Engineer: The target is Gemella ribosome-binding factor A: MSELRVNRLAEQIKKEITYVLATKVKNHDLGFVTVTEVALTGDYSQAKVFYTVLGGEREKEKTKEAFKKIKGFVKSEVAKKIKIRKFPELIFQYDTTAEYALHIESLIASVSKKENNEE

The starting nanobody is: QVQLQESGGGLVQPGGSLRLSCAASGFILGLYMMYWVRQAPEKGLEWVSTILAANSQTYYADSVKGRFTVSRDNAKNTLYLQMNSLKPEDAAQYYCAKYSRTFEGRASFYRGQGTQVTVSS

In silico complex, binder last:
Amino acid sequence: MSELRVNRLAEQIKKEITYVLATKVKNHDLGFVTVTEVALTGDYSQAKVFYTVLGGEREKEKTKEAFKKIKGFVKSEVAKKIKIRKFPELIFQYDTTAEYALHIESLIASVSKKENNEE
Amino acid sequence: QVQLQESGGGLVQPGGSLRLSCAASGFILGLYMMYWVRQAPEKGLEWVSTILAANSQTYYADSVKGRFTVSRDNAKNTLYLQMNSLKPEDAAQYYCAKYSRTFEGRASFYRGQGTQVTVSS
Repeated sequence: MSELRVNRLAEQIKKEITYVLATKVKNHDLGFVTVTEVALTGDYSQAKVFYTVLGGEREKEKTKEAFKKIKGFVKSEVAKKIKIRKFPELIFQYDTTAEYALHIESLIASVSKKENNEE
Repeated sequence: QVQLQESGGGLVQPGGSLRLSCAASGFILGLYMMYWVRQAPEKGLEWVSTILAANSQTYYADSVKGRFTVSRDNAKNTLYLQMNSLKPEDAAQYYCAKYSRTFEGRASFYRGQGTQVTVSS
């Protein structure tokens, strides 16, 4: 039951962060970012925002630094749309597993549960 | 409850076309990375296609590039795979799959029951 609420909230935050990053952020160093997942702690205190960015290592570093600068703005904009007692701390983390998405065999080998076994 | 339900498989001749569907329930499909994977008899899972969340950017395995197209209809909460110019080597059980991560960082890969594609001369 609480897991369902956590997952619903994470889904709402994901939707709103994606919108804010696409439409309201003017930082050029952010680059072409895709939010791949938002995951919350059960007590709603922290939201981990997994992302990828188009480009090589230099683009990844620029995006990482851009997130440090825009975190407060993003949190503020998303909190306007989502009515909760205390909005979670946002933690932006590059999604290294999604970078390997085109090599699904490696991805399947690194995950468990509800998937078919790899050979 | 999260569910994925594939359909649209069948028997086609080489060069033929099929459109697979993946109906999702319990989550907003358009917010997640979604995959098509396939498994031929006595083989492991093979990645076919990925569609990214939000911007709908798509990726394909080299073996299907130019012949297959992944898409989605967010109003129907449904993912599609259009398969053209089918070859015998495309015969397999096809699954759609959802990528997710926990806060601790564990990746998960959920799939449906699959739909069978058979290509015979």

Where do they meet?

Analyst: All structures and outcomes here are computed predictions, untested by experiment. CDR1 meets the target helix bearing Glu11, CDR3 lies across the target's strands near Glu37 and Lys48, and framework residues cover the helix around target Ile104. Numbering is sequential along each chain, and residues belong to the binder unless marked as the target's.

Engineer: Tyr59 rests on target Leu102; Tyr110 has no stable contact. Should I expect p.Tyr59Asp + p.Tyr110Gln to leave binding intact, or change it?

Analyst: Leave it about intact, by prediction, so the start remains the incumbent. Asp59 only grazes target Leu102, while Val37 gains target Ile108. Neither tyrosine seems essential.

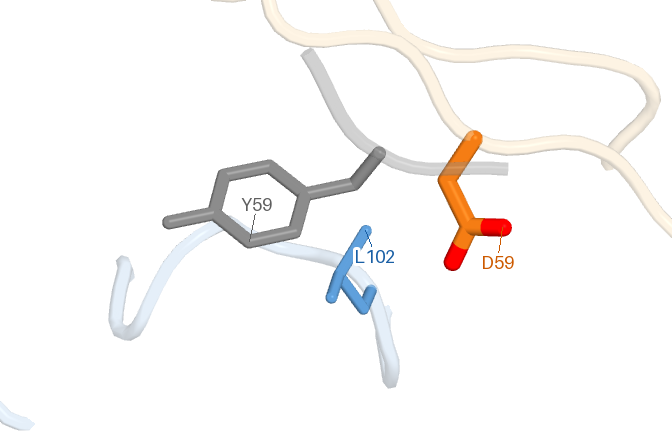
The p.Tyr59Asp site by target Leu102, with the old side chain gray, the new orange and target residues blue. Throughout, dashed lines are the polar contacts of just the one model drawn; the text counts only contacts that most of the models share.

Engineer: Ile28 contacts target Glu11; Ala107 grazes target Thr97. What's the binding outcome of p.Ile28Trp + p.Ala107Gly?

Analyst: A predicted reduction. Trp28 keeps the contact, but the binder shifts, parting Tyr35 from target Ala101 and Phe109 from target Ile104, which may explain it.

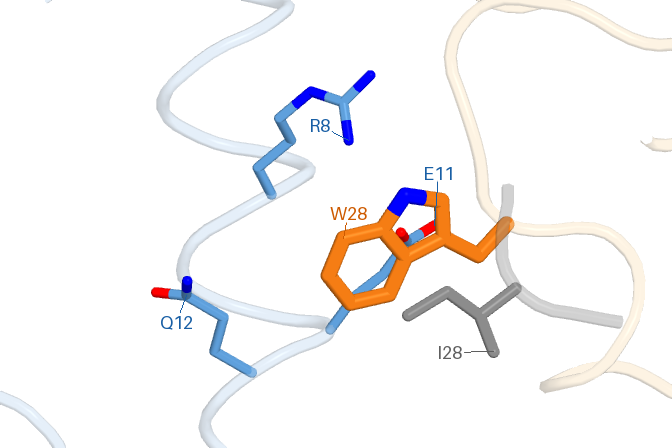
The p.Ile28Trp site by target Arg8, Glu11 and Gln12.

Engineer: Phe27 brushes target Glu11; Leu31 lies against target Glu11, Lys14 and Lys15. Would you expect p.Phe27His + p.Leu31His to help engagement?

Analyst: No, it should hinder it greatly. No reliable pose emerges, so contacts cannot explain why.

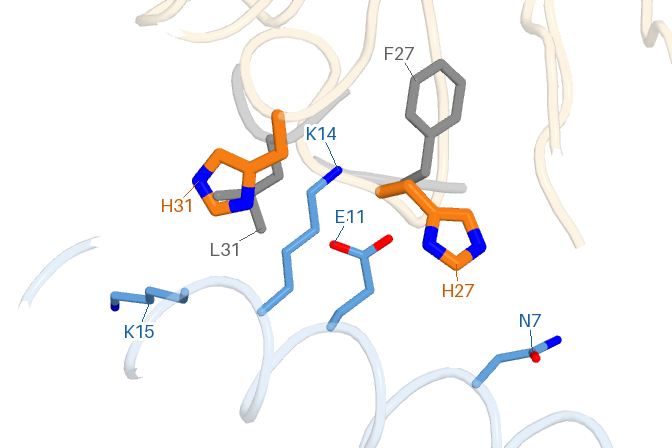
The p.Phe27His + p.Leu31His sites by target Glu11, Lys14 and Lys15.

Engineer: Tyr99 hydrogen-bonds to target Asp95; Phe103 nestles among target Ala39, Leu40, Thr41, Gln46 and Lys48. Is p.Tyr99Asn + p.Phe103Leu a gain-of-affinity pair?

Analyst: No, predicted affinity falls sharply. The binder's placement becomes uncertain, perhaps because two aromatic anchors go at once.

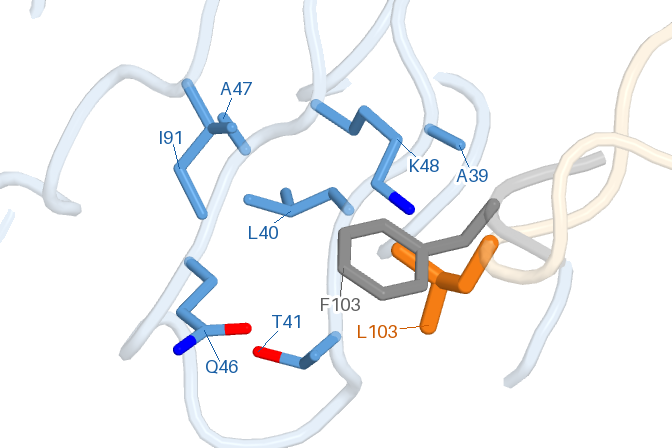
The p.Phe103Leu site by target Ala39, Thr41 and Lys48.

Engineer: Ile28 packs against target Glu11 and bonds to it through its backbone; Phe103 occupies that strand patch. Is p.Ile28Tyr + p.Phe103Tyr worth synthesizing for tighter binding?

Analyst: No, it is predicted to bind worse. Tyr103 hydrogen-bonds to target Gln46 but loses target Leu40, and Tyr28 scarcely reaches the glutamate. The new bond apparently cannot repay those losses.

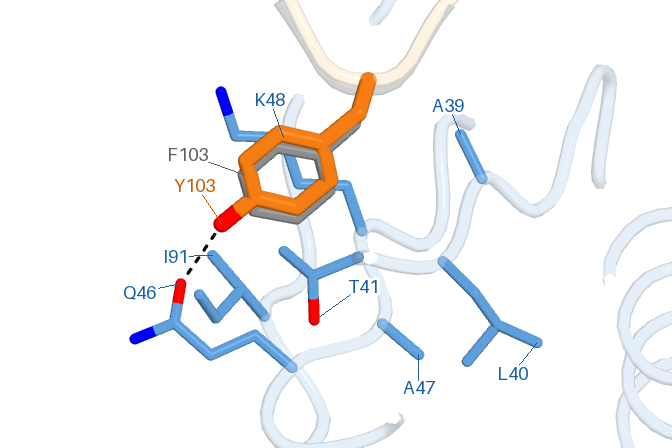
The p.Phe103Tyr site by target Leu40, Gln46 and Lys48.

Engineer: Tyr32 hydrogen-bonds to target Glu11; Phe109 touches target Ile104. Should p.Tyr32His + p.Phe109Leu leave binding intact, or change it?

Analyst: Change it for the better, as modelled, making this the incumbent. The pose shifts: His32 hydrogen-bonds to target Glu11 and Lys14, Leu109 meets target Leu107 and Val111, and framework packing grows. Histidine's ability to donate and accept bonds may suit the mixed charges, though either substitution could be responsible.

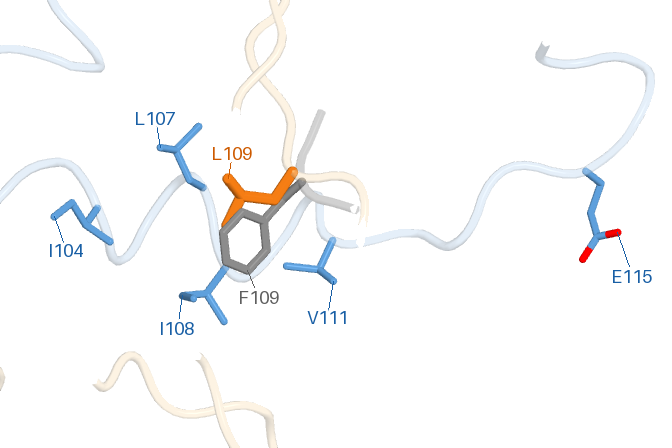
The p.Phe109Leu site by target Ile104, Leu107 and Val111.

Engineer: Met33 touches target Thr36 and Ala98. Arg101 forms a salt bridge with target Asp95 and contacts target Glu37, Phe50 and Thr97. What's the outcome of p.Met33Ile + p.Arg101Lys?

Analyst: A predicted improvement, and both carry forward. Lys101 preserves arginine's contacts, Ile33 keeps only target Thr36, and Ile28 gains target Lys15. These small differences leave the cause unclear.

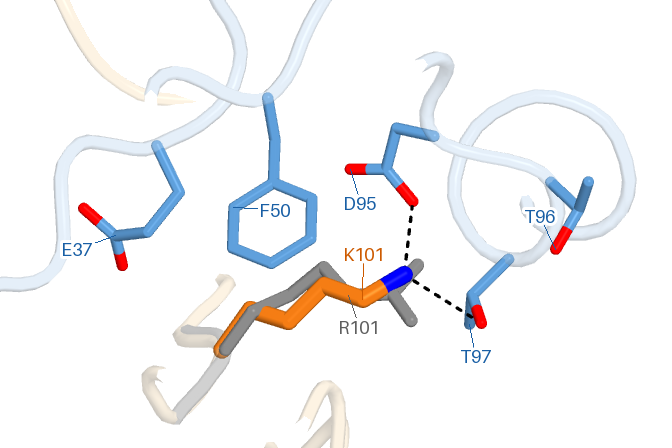
The p.Arg101Lys site by target Glu37, Phe50 and Asp95.

Engineer: Tyr99 bonds to target Asp95 and touches target Leu107; Phe103 holds its patch. Would p.Tyr99Phe + p.Phe103Trp help engagement?

Analyst: No, expect much weaker engagement. Trp103 reaches target Ala47 and Ile91, but the pose shifts and Lys101 loses its backbone bond to target Glu37. Phe99, lacking the hydroxyl, leaves target Asp95. Extra bulk seemingly cannot replace polar anchoring.

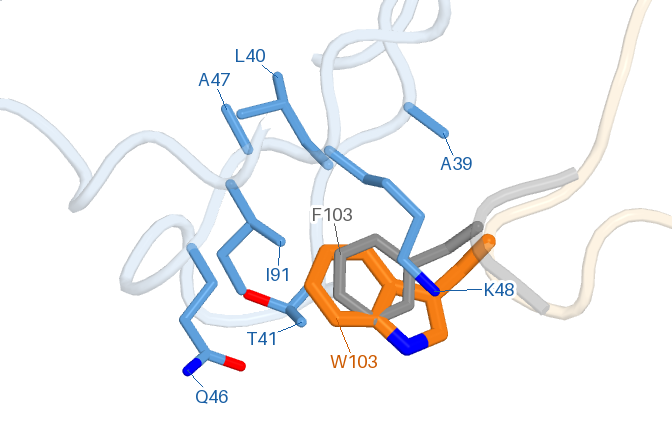
The p.Phe103Trp site by target Ala47, Lys48 and Ile91.

Engineer: Lys101 pairs with target Asp95; Thr102 skims target Ala39 and Phe50. Does p.Lys101Arg + p.Thr102Tyr gain affinity?

Analyst: No, it reduces predicted affinity. Arg101 keeps the salt bridge but not the bond to target Thr97, and Tyr102 adds no packing. Lysine may fit better, though neither comparison isolates it.

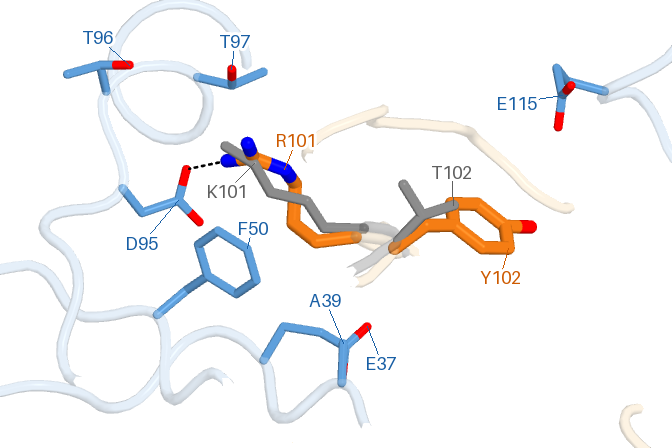
The p.Lys101Arg + p.Thr102Tyr sites by target Ala39, Phe50 and Asp95.

Engineer: Tyr59 now lacks a stable partner; Phe103 still covers the strands. Is p.Tyr59Trp + p.Phe103Glu worth making?

Analyst: No, expect weaker binding. Trp59 reaches target Leu102, but Glu103 retains only target Thr41 and Lys48. Despite that lysine, the patch seems to prefer a ring to an acid.

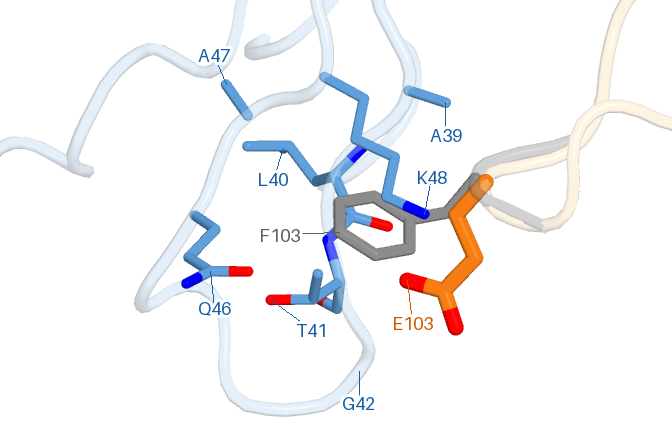
The p.Phe103Glu site by target Thr41 and Lys48.

Engineer: His32 bonds to target Glu11 and Lys14, Lys101 to target Glu37, Asp95 and Thr97. Should p.His32Asn + p.Lys101His preserve binding, or change it?

Analyst: Change it, much for the worse in the prediction. The binder moves, Asn32 holds only target Lys14, and His101 hydrogen-bonds to target Asp95 without a salt bridge. Losing the positive charge probably contributes.

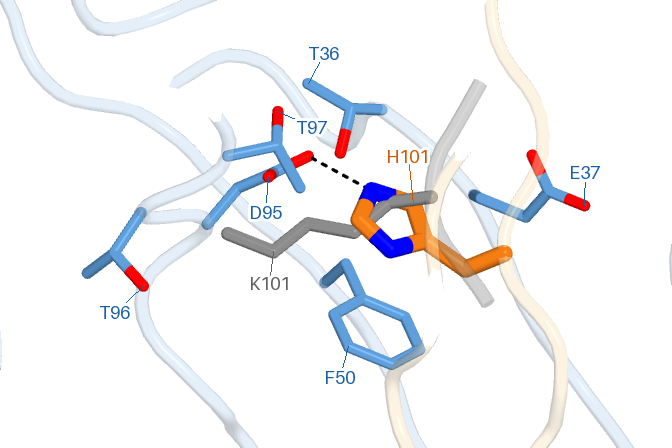
The p.Lys101His site by target Glu37, Phe50 and Asp95.

Engineer: Ser100 grazes target Glu37; Ala107 sits on target Thr97. What's the outcome of p.Ser100Asp + p.Ala107Gly?

Analyst: A large predicted reduction. Gly107 loses contact, and Asp100 sits near target Glu37. Repulsion may be why Tyr99 and Lys101 each lose a hydrogen bond.

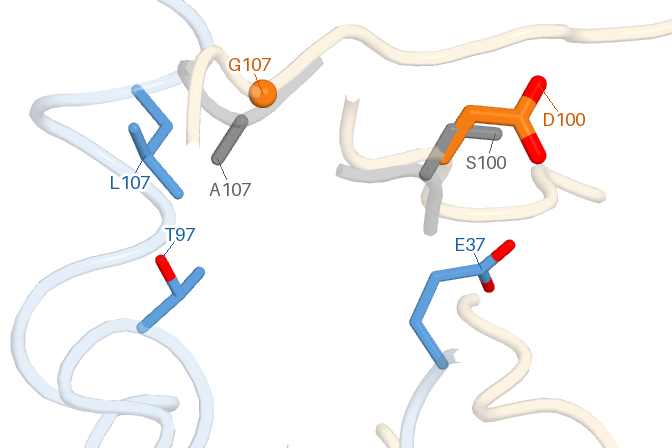
The p.Ser100Asp + p.Ala107Gly sites by target Glu37, Thr97 and Leu107.

Engineer: Thr50 just reaches target Ala101, as Ser100 does target Glu37. Would you expect p.Thr50Ile + p.Ser100Gly to help?

Analyst: No, it should hinder engagement. Ile50 finds no lasting partner, Gly100 still grazes the glutamate, and Ile28 loses target Lys15. The contacts explain little, though glycine might loosen CDR3.

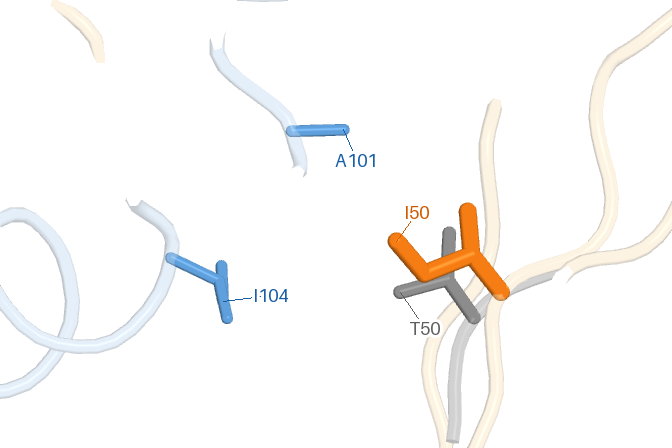
The p.Thr50Ile site by target Ala101 and Ile104.

Engineer: Leu31 lies along target Lys14, Lys15 and Thr18; Ala53 brushes target Thr34 and Val35. Is p.Leu31Asp + p.Ala53Leu a gain-of-affinity pair?

Analyst: No, computed affinity drops steeply. Leu53 meets target Thr34, but Asp31 gives up leucine's packing and neighboring CDR1 contacts go too. Nearby target Glu11 probably repels the new acid.

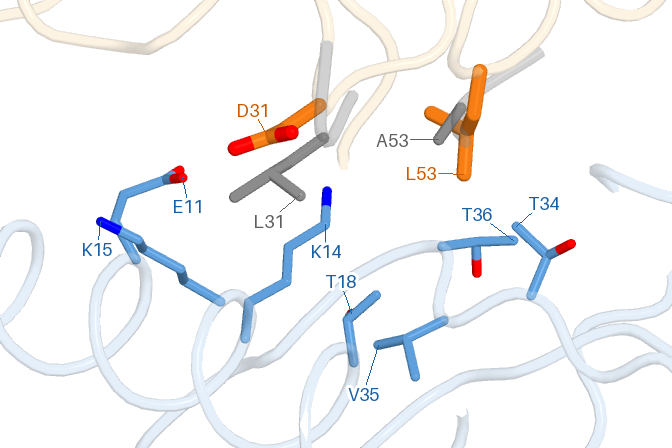
The p.Leu31Asp + p.Ala53Leu sites by target Glu11, Lys14 and Thr34.

Engineer: Tyr59 has no firm contact; Phe103's patch includes target Gln46. Is p.Tyr59His + p.Phe103Leu worth synthesizing?

Analyst: No, predicted binding is worse. His59 stays unengaged, and Leu103 keeps the patch except for target Gln46. Leucine may cover it less fully than a flat ring does.

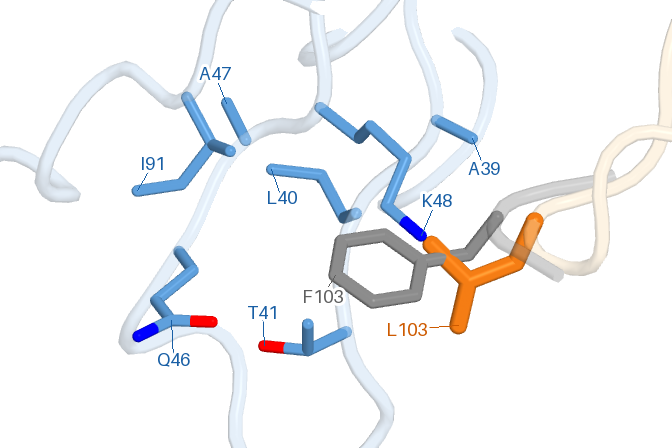
The p.Phe103Leu site by target Leu40, Gln46 and Lys48.

Engineer: Phe27 lightly touches target Glu11, and Ser100 target Glu37. Should p.Phe27Arg + p.Ser100Ile leave binding intact?

Analyst: Expect a large change for the worse. No dependable pose results. These residues may support loop shape, but there are no contacts to judge by.

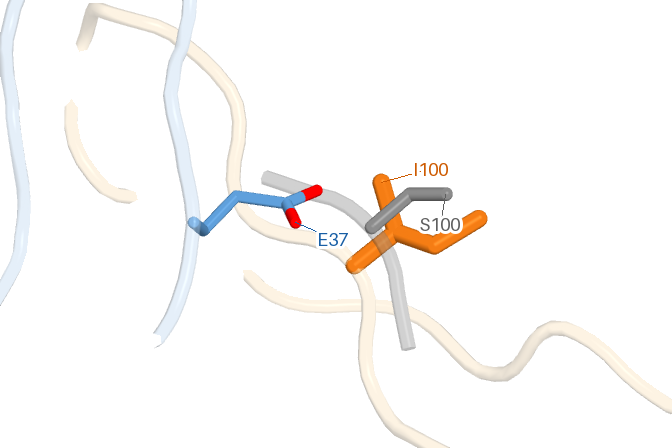
The p.Ser100Ile site by target Glu37.

Engineer: His32 links target Glu11 and Lys14; Ala107 rests on target Thr97. What's the outcome of p.His32Asp + p.Ala107Phe?

Analyst: A large reduction in modelled binding. Asp32 forms a salt bridge with target Lys14 but abandons target Glu11, and Phe107 lies on target Leu107 and Ser110. Leu31, Ile33 and Lys101 each lose a contact, which plausibly outweighs the gains.

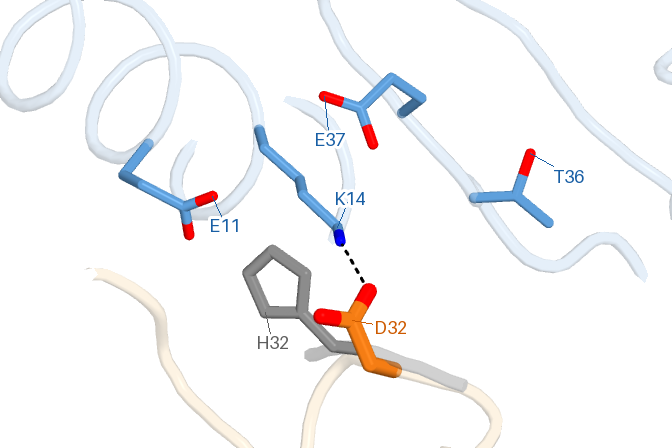
The p.His32Asp site by target Glu11 and Lys14.

Engineer: Ala53 skims target Thr34 and Val35; Ala54 has no steady partner. Would p.Ala53Pro + p.Ala54Asn help engagement?

Analyst: Yes, it is predicted to help, and becomes the incumbent. Pro53 settles against target Thr34, and Asn54 brushes target Thr18. Proline may also stiffen CDR2, though the two contributions cannot be separated.

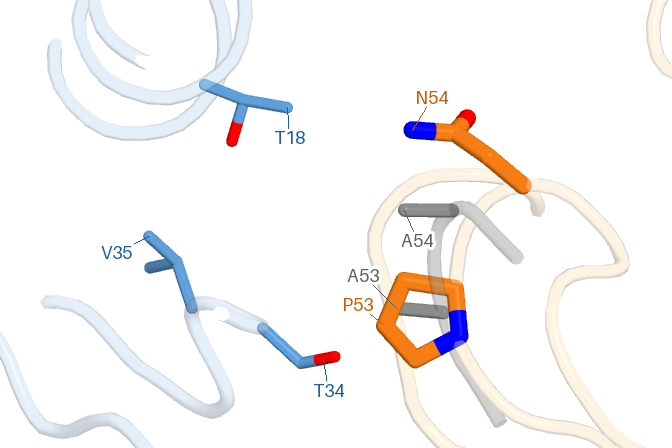
The p.Ala53Pro + p.Ala54Asn sites by target Thr18, Thr34 and Val35.

Engineer: Tyr35 contacts target Ile104; Thr102 grazes target Ala39 and Phe50. Does p.Tyr35Ile + p.Thr102Asn gain affinity?

Analyst: No, predicted affinity is about unchanged, so the incumbent stays. Both replacements keep those contacts, and gains and losses elsewhere seem to cancel.

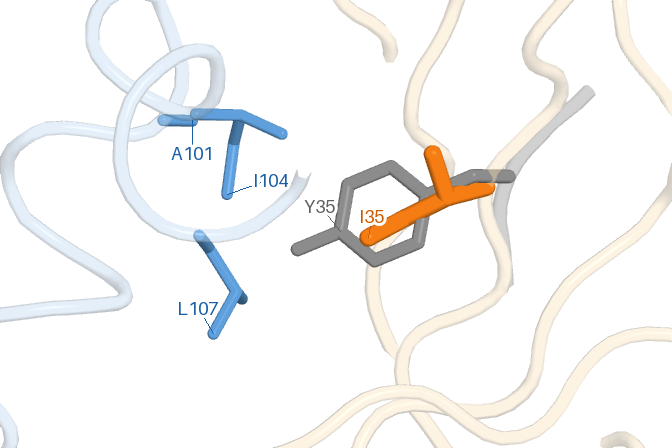
The p.Tyr35Ile site by target Ala101, Ile104 and Leu107.

Engineer: Which design comes out best?

Analyst: The one carrying p.Tyr32His + p.Met33Ile + p.Ala53Pro + p.Ala54Asn + p.Arg101Lys + p.Phe109Leu. It is predicted to be far better than the start, with a confidently modelled interface: QVQLQESGGGLVQPGGSLRLSCAASGFILGLHIMYWVRQAPEKGLEWVSTILPNNSQTYYADSVKGRFTVSRDNAKNTLYLQMNSLKPEDAAQYYCAKYSKTFEGRASLYRGQGTQVTVSS

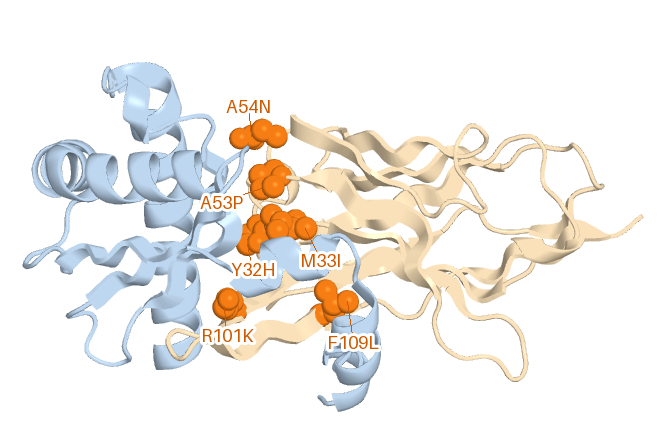
The final complex, target pale blue and binder pale orange, with side chains changed from the start as orange spheres.

Engineer: What does this target want from a binder?

Analyst: Substitutions come in pairs here, so individual preferences are inferences. In CDR3, the predictions favor Tyr99's hydroxyl and Lys101's positive charge at target Asp95, with phenylalanine at 103 on the strands. In CDR1, they favor hydrophobic Ile28 and Leu31 along the target's lysine stems, and His32 bonding to both target Glu11 and Lys14. Pro53 appears to suit target Thr34, while Leu45, Trp47 and Leu109 give nonpolar cover to the target helix from Ile104 to Val111.

Positions 35, 59, 102 and 110 tolerate some change. The predictions disfavor acids at 31 and 100, beside target glutamates, and every tested pair that replaces Phe27, Ser100, Phe103 or Ala107. They also argue against buying a new contact at the cost of established hydrogen bonds.